Side-chain replacements in a minibinder against an AMP-binding enzyme C-terminal domain

The starting design was a 67-residue minibinder, two helices joined by a loop, modelled against an AMP-binding enzyme C-terminal domain-containing protein from Ecdysozoa. All structures and binding outcomes here were predicted by computation, and none was measured.

Target sequence: MNICMQAVASLYRRLSVAPSELEEVLGKHPQIVDVAVIGIPDDRAGELPRAYVVRKDTDITAENINNYLQDKVSEYKKLKGGIEFVDSIPKSAAGKILRKDLQLLYKTKCSK

Starting binder sequence: PSSDDKERFVEKILDIVEPIIRRIIRRLREKLDDEDDDESERIIHRVIDKIVEVLPRILQRLMDRFP

Structure prediction before any mutation:
């Protein structure tokens, strides 16, 4: 067995999980109304996934969401960039998630 | 070096390389933010495919130089 090919295959699986795949999985959760996932910069990891979640009620927690994700996508044990609960996800008139707006929200709220 | 030592070496190299790849992908995704989400992700996956295609050969060359 080629050790290099095995290690690279594991990395490939992790890199290949797109934000939209995470959004699709999380969006199926009955207590999540809407969700967006962005990558935030991290000095150690380079990038960490962060979710912005519109919840149906306040009983759902970040731990509940991470447990749900781990059950569905084994490459993602938790959203290490965090989960922030918001009132709405910014979208264009066409329904496209405005990821730049979420990046700015993160920069403004968390970088200070 | 033993099989365990070679595996440890590859893991250490990938620990250095993965953050670099993720920074490149993040910057590319930021540049493509004005594109349709489906199109931008297709471009990203082509880049990932190329990295995965080349990376095992590079790792093997490094292993050969640093036994």
């Amino acid at each position: 067995m080629n050790i290099c090919m095995q290690a690279v295959a594991s990395l490939y699986r992790r890199l290949s999980v797109a934000p939209s795949e995470l959004e699709e999985v999380l969006g199926k959760h009955p207590q999540i109304v809407d969700v967006a996932v962005i990558g935030i910069p991290d000095d150690r990891a380079g990038e960490l996934p962060r979710a912005y979640v519109v919840r149906k009620d306040t009983d759902i927690t970040a731990e509940n969401i991470n447990n749900y994700l781990q059950d569905k996508v084994s490459e993602y044990k938790k959203l290490k960039g965090g989960i922030e609960f918001v009132d709405s996800i910014p979208k264009s008139a066409a329904g496209k998630i405005l990821r730049k707006d979420l990046q700015l929200l993160y920069k403004t709220k968390c970088s200070k | 070096p033993s099989s365990d030592d070679k595996e440890r070496f590859v893991e250490k190299i990938l620990d250095i390389v993965e953050p670099i790849i993720r920074r490149i992908i993040r910057r590319l995704r930021e540049k493509l933010d004005d594109e349709d989400d489906d199109e931008s992700e297709r471009i990203i996956h082509r880049v990932i495919d190329k990295i995965v295609e080349v990376l095992p050969r590079i790792l093997q060359r490094l292993m050969d130089r640093f036994p």

Both binder helices lay along a largely hydrophobic helix near the target's N terminus. From the first, L14, E18 and I21 met target A7, L11 and L15, respectively. From the second, I48, V52, L55 and P56 covered target V8, Y12 and L15 between them, while L59 and M63 reached target C4. The rest of the interface was more polar. Binder R22, R23 and R26 faced the target stretch from P41 to E47, and acidic residues in and just after the binder's loop approached target K96, R99 and K100. Each mutant was built from the current lead, initially this design, and compared with it.

1. R23Y replaced a first-helix arginine that hydrogen-bonded to the backbone of target D43 and rested against target G46. Predicted affinity decreased sharply. The mutant could not be placed reliably on the target, so its contacts were unknown. A rigid ring was probably a poor substitute for a flexible donor able to reach backbone oxygens.

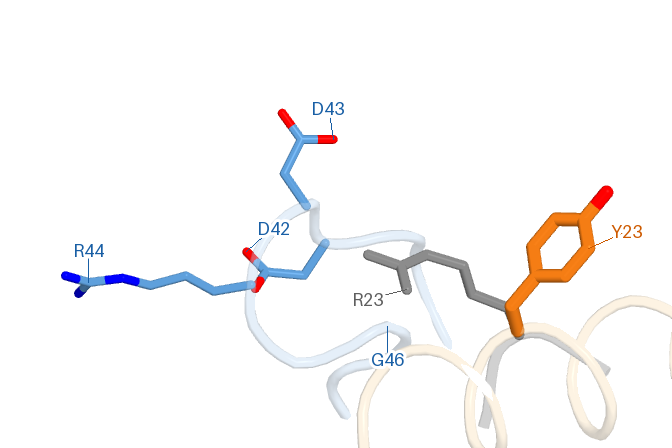
R23Y overlaid on the earlier design's pose, with the old side chain gray, the new one orange and target D42, D43, R44 and G46 blue. Each close-up shows one of several predicted models, with close polar atoms joined by dashes; the text counts only contacts that most of the models share.

2. D33G removed the side chain of a loop residue that touched target K100 and hydrogen-bonded through its backbone to target K96. The replacement was predicted to be severely damaging, and no dependable binding mode emerged. Glycine can still make backbone hydrogen bonds, so the likelier problem was added flexibility in the loop.

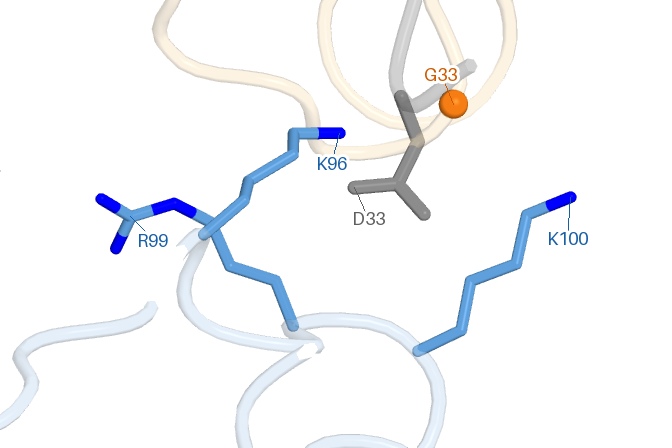
D33G overlaid on the earlier design's pose, near target K96, R99 and K100.

3. R22Q changed a first-helix arginine that lay against target L15 and G46, close to the positive charge of target R14. This mutant came out far behind in the prediction, with no convincing placement. Any relief of charge repulsion was apparently outweighed, perhaps by the loss of arginine's long packing surface.

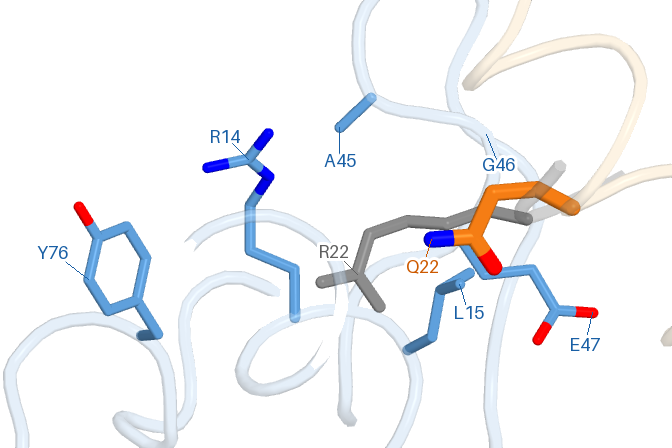
R22Q beside target R14, L15, A45 and G46.

4. R22V put a small hydrophobic residue at the same site next to target L15 and G46. Predicted affinity decreased steeply, and the complex was again uncertain. Valine and glutamine are both shorter than arginine and uncharged, suggesting that this position needed reach, charge or both.

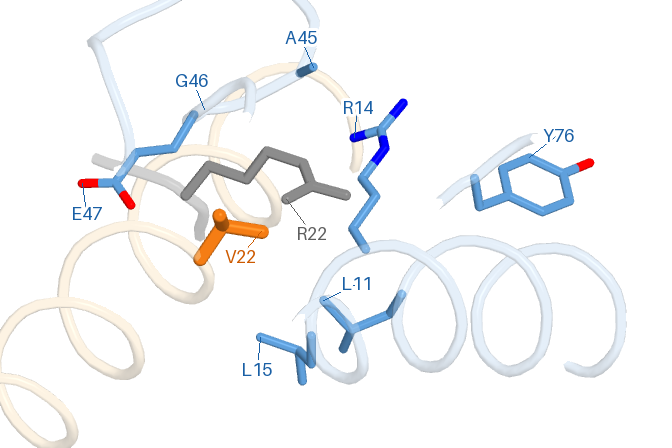
R22V with target L11, R14, L15 and G46.

5. L55I exchanged a second-helix leucine, in contact with target V8, for its isomer. The change was predicted to be highly damaging and left no trustworthy pose. Isoleucine branches nearer the backbone and may have disturbed helix packing, although the original contact hardly explained so large an effect.

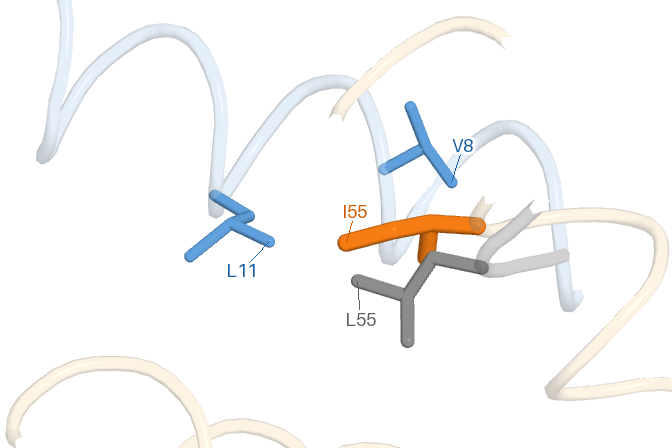
L55I near target V8 and L11.

6. E41M replaced a second-helix glutamate that leaned on target A18. The mutant fell far behind the current lead in the prediction, and its position on the target was unresolved. Contact with alanine did not account for this; possibly the carboxylate suited the polar groups around target S20.

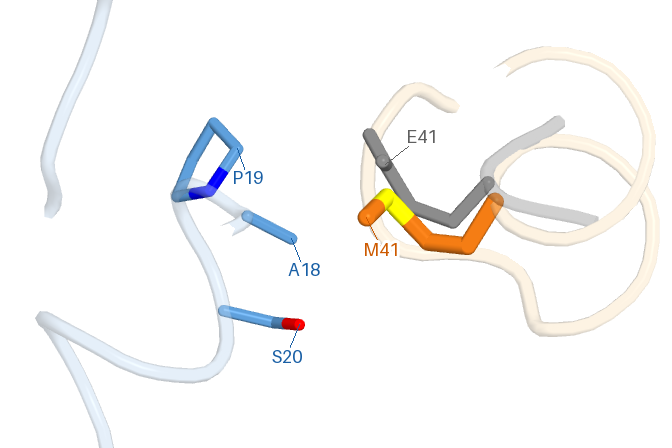
E41M overlaid on the earlier design's pose, beside target A18, P19 and S20.

7. S3V, E18D and E35L were made together. Binder S3 grazed target I3, E18 touched target L11 and formed a salt bridge with target R14, and the E35 backbone hydrogen-bonded to target K96. Predicted affinity decreased greatly, with no reliable complex to inspect. A shorter acid at 18 or a less acidic loop might have contributed, but the effects could not be separated.

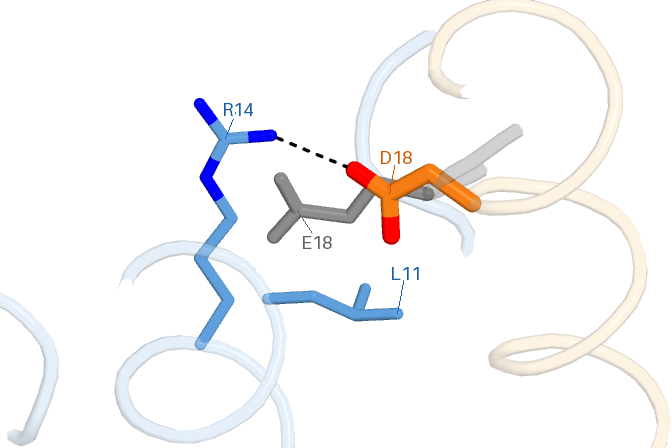
E18D with target L11 and R14.

8. E30Q neutralized a glutamate late in the first helix that only brushed target K100. Predicted affinity increased, and the mutant became the current lead. Q30 made glancing contact with target K100 and Q103, while binder R26 gained a hydrogen bond to Q103. The benefit may therefore have been indirect, with the amide letting a neighboring side chain settle differently.

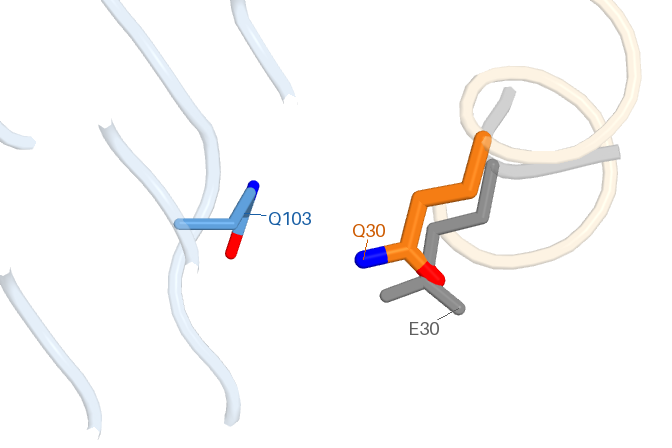
E30Q next to target Q103.

9. P56L replaced a proline within the second helix that sat against target V8. It was predicted to be advantageous and was carried forward with E30Q. L56 spread across target C4, M5 and V8, and binder L14 also reached V8, although binder D33, H45 and L55 lost packing against target K100, S16 and V8, respectively. Leucine probably covered the hydrophobic patch better while restoring the helical backbone hydrogen bond that proline cannot donate.

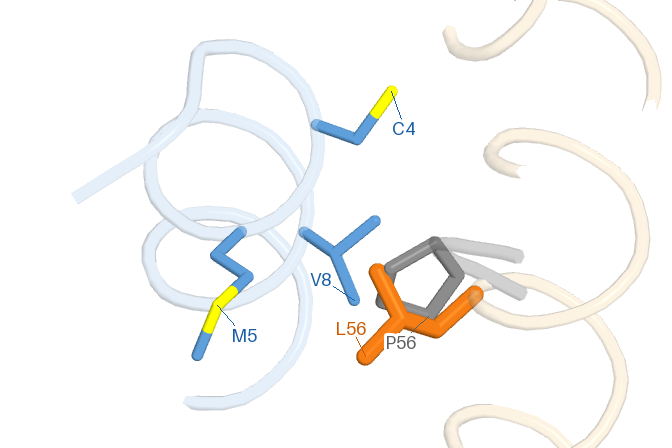
P56L with target C4, M5 and V8.

10. R26Y changed a first-helix arginine that contacted target P41 and E47 and hydrogen-bonded to target Q103 and the G39 backbone. Predicted affinity was essentially unchanged, so the current lead stayed. The tyrosine lay across target G39, I40, P41 and E47 without those hydrogen bonds. Binder Q30, L32 and D34 gained contacts, but R23 lost its hold on target D43 and G46, and D33 its bond to target K96. Gains and losses seemingly cancelled.

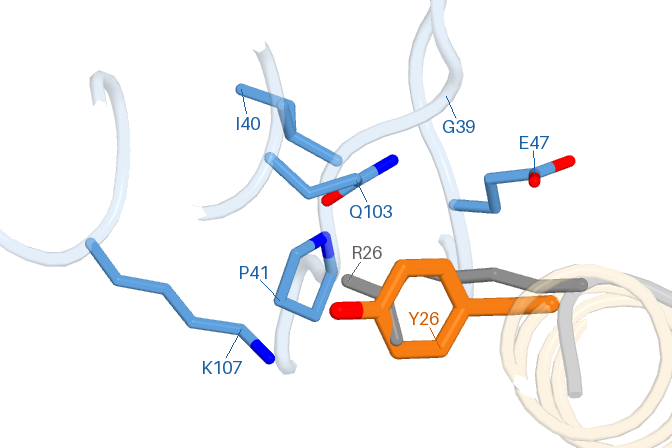
R26Y with target G39, I40, P41, E47 and Q103.

11. S3D placed an acid near the binder's N terminus, where serine scarcely reached target I3. The mutant came out level in the prediction and was not kept. D3 made fuller contact with I3, and binder D33 again rested on target K100, but an acid against a hydrophobic side chain presumably offered little.

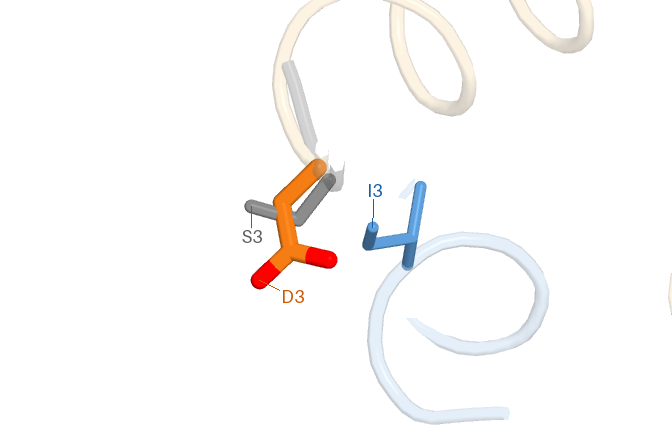
S3D beside target I3.

12. F9I, R26Y and D33A were combined. Binder F9 had no consistent target contact, R26 engaged target G39, P41, E47 and Q103, and D33 hydrogen-bonded to target K96 and the K100 backbone. The mutant came out ahead in the prediction, and all three replacements entered the current lead. I9 stayed off the interface, Y26 covered target G39, I40, P41 and E47, and A33 kept its backbone bond to K96 while resting on K100. Binder R29 gained a salt bridge to target E47, and binder E35 lost its bond to K96. Since R26Y alone had been neutral, the gain probably required F9I, D33A or both, perhaps in concert with the tyrosine.

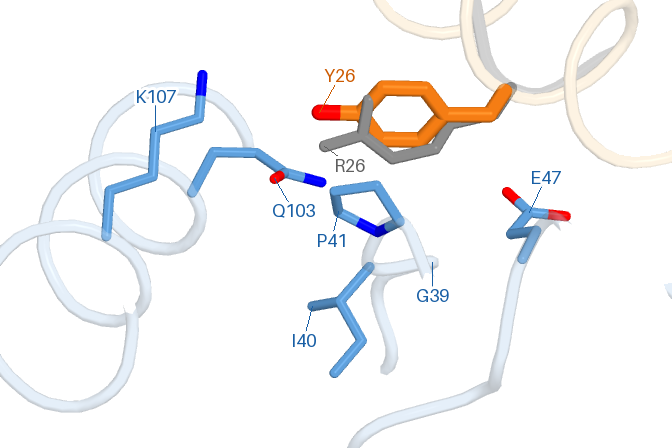
R26Y among target G39, I40, P41, E47, Q103 and K107.

13. S3F put an aromatic ring in place of the serine that skimmed target I3. It was predicted to be tolerated, without benefit, and was not adopted. F3 settled against I3, but this edge of the interface was probably too exposed for the contact to matter.

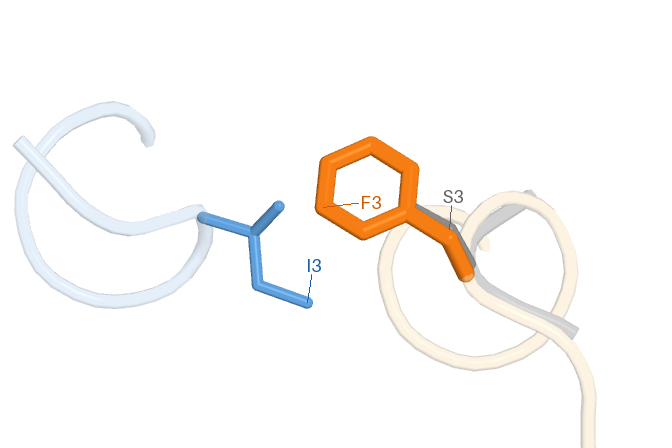
S3F beside target I3.

14. E18D, now alone, shortened the glutamate that lay on target L11 and paired with target R14. Predicted affinity decreased, and glutamate was retained. Aspartate preserved both interactions, so the contacts alone did not explain the loss. With one methylene fewer, it may have formed them with poorer geometry.

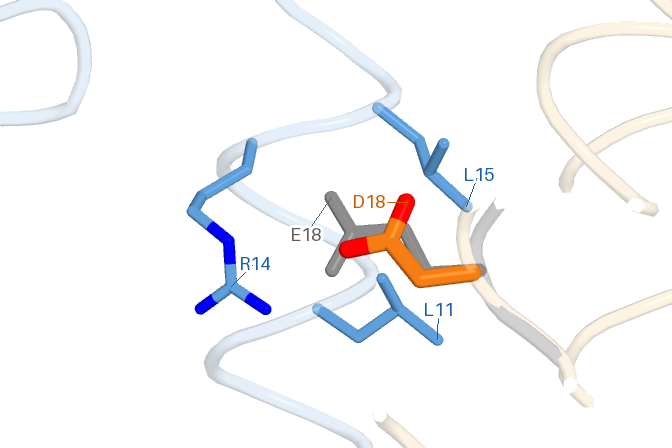
E18D near target L11, R14 and L15.

15. L14F, D49W and L59F introduced aromatic residues across both helices. Binder L14 had touched target A7 and V8, D49 had hydrogen-bonded to target Y12, and L59 had met target C4. The combination was predicted to be very damaging. F14 added contact with target L11, and W49 and binder H45 lay against Y12, but the hydrogen bond was gone. F59 only grazed V8, and binder positions 56, 59 and 60 all lost C4. The added bulk may have pried the second helix away, though no single replacement could be blamed.

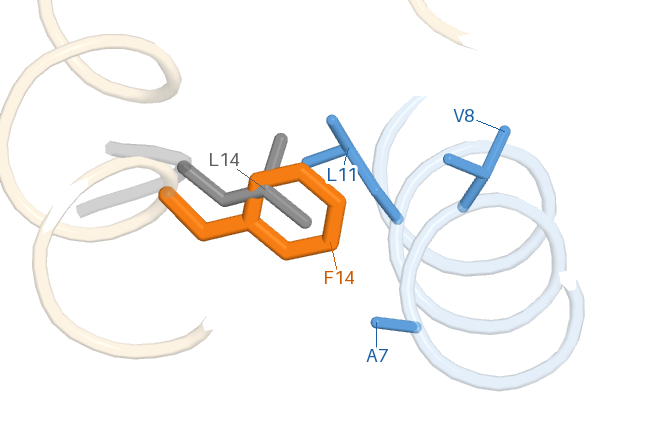
L14F with target A7, V8 and L11.

16. E11Q, H45R and Q60N altered polar residues on both helices. Binder E11 had no persistent target contact, H45 rested on target S16, and Q60 on target C4. Predicted affinity held about steady, and none was carried forward. Q11, R45 and N60 only brushed target A7, S16 and C4, respectively, suggesting that these positions contributed little, unless opposing effects cancelled.

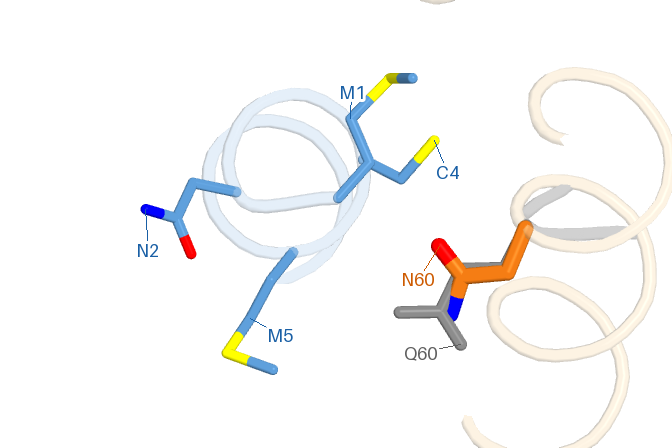
Q60N with target M1, N2, C4 and M5.

17. Q60N by itself shortened the second-helix glutamine lying against target C4. The mutant came out even with the current lead in the prediction and was set aside. N60 barely reached C4, so that contact was probably dispensable.

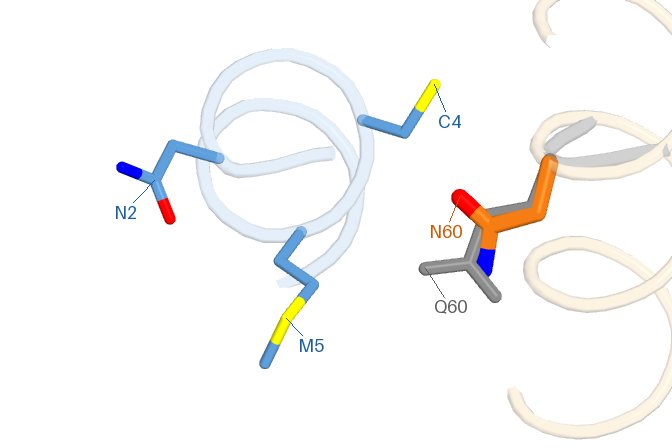
Q60N near target N2, C4 and M5.

18. E7A trimmed a first-helix glutamate that rested against target I3. The replacement was predicted to be tolerated but brought no gain, and it was not kept. Alanine retained only a faint contact, again suggesting that target I3 was peripheral.

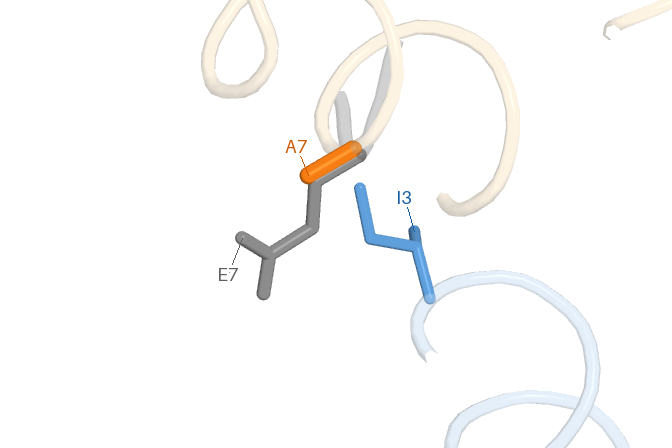
E7A next to target I3.

The best design overall was mutant 12, which carried F9I, R26Y, E30Q, D33A and P56L. It came out far ahead of the starting design in the prediction, with a confidently modelled interface.

Final binder sequence: PSSDDKERIVEKILDIVEPIIRRIIYRLRQKLADEDDDESERIIHRVIDKIVEVLLRILQRLMDRFP

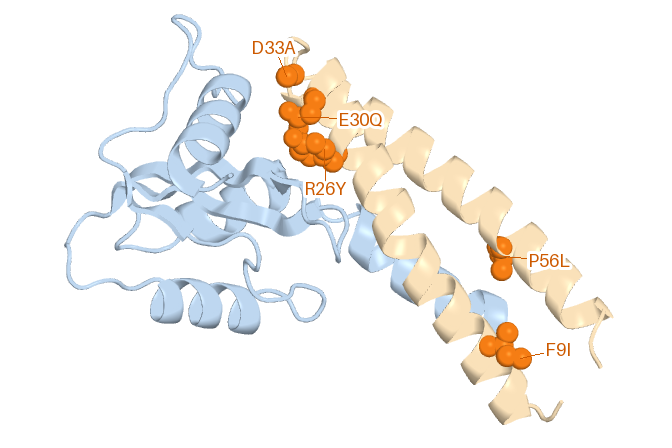
The final complex, with the target pale blue, the binder pale orange and the side chains that differ from the start as orange spheres.

The predictions favored aliphatic coverage of the target helix from C4 to L15, supplied by binder L14, I21, I48, V52, L56, L59 and M63. Leucine was preferred to proline at 56 and to isoleucine at 55. Beside that patch they favored long charged side chains: glutamate at 18 for target R14, arginine at 22 against target L15 and G46, and arginine at 23 for the target loop's backbone. Glutamate at 41, which finally hydrogen-bonded to target S20, was preferred to methionine.

Toward the binder's loop, the predictions favored glutamine at 30 and accepted arginine or tyrosine at 26. Position 33 accommodated aspartate or, alongside other replacements, alanine, while binder D34 and D37 paired with the target's basic K96, R99 and K100. Binder positions 3, 7 and 60 made little difference. The changes to avoid, by these predictions, were glycine at 33, shorter side chains at 18 or 22, tyrosine at 23, and simultaneous aromatic bulk at 14, 49 and 59.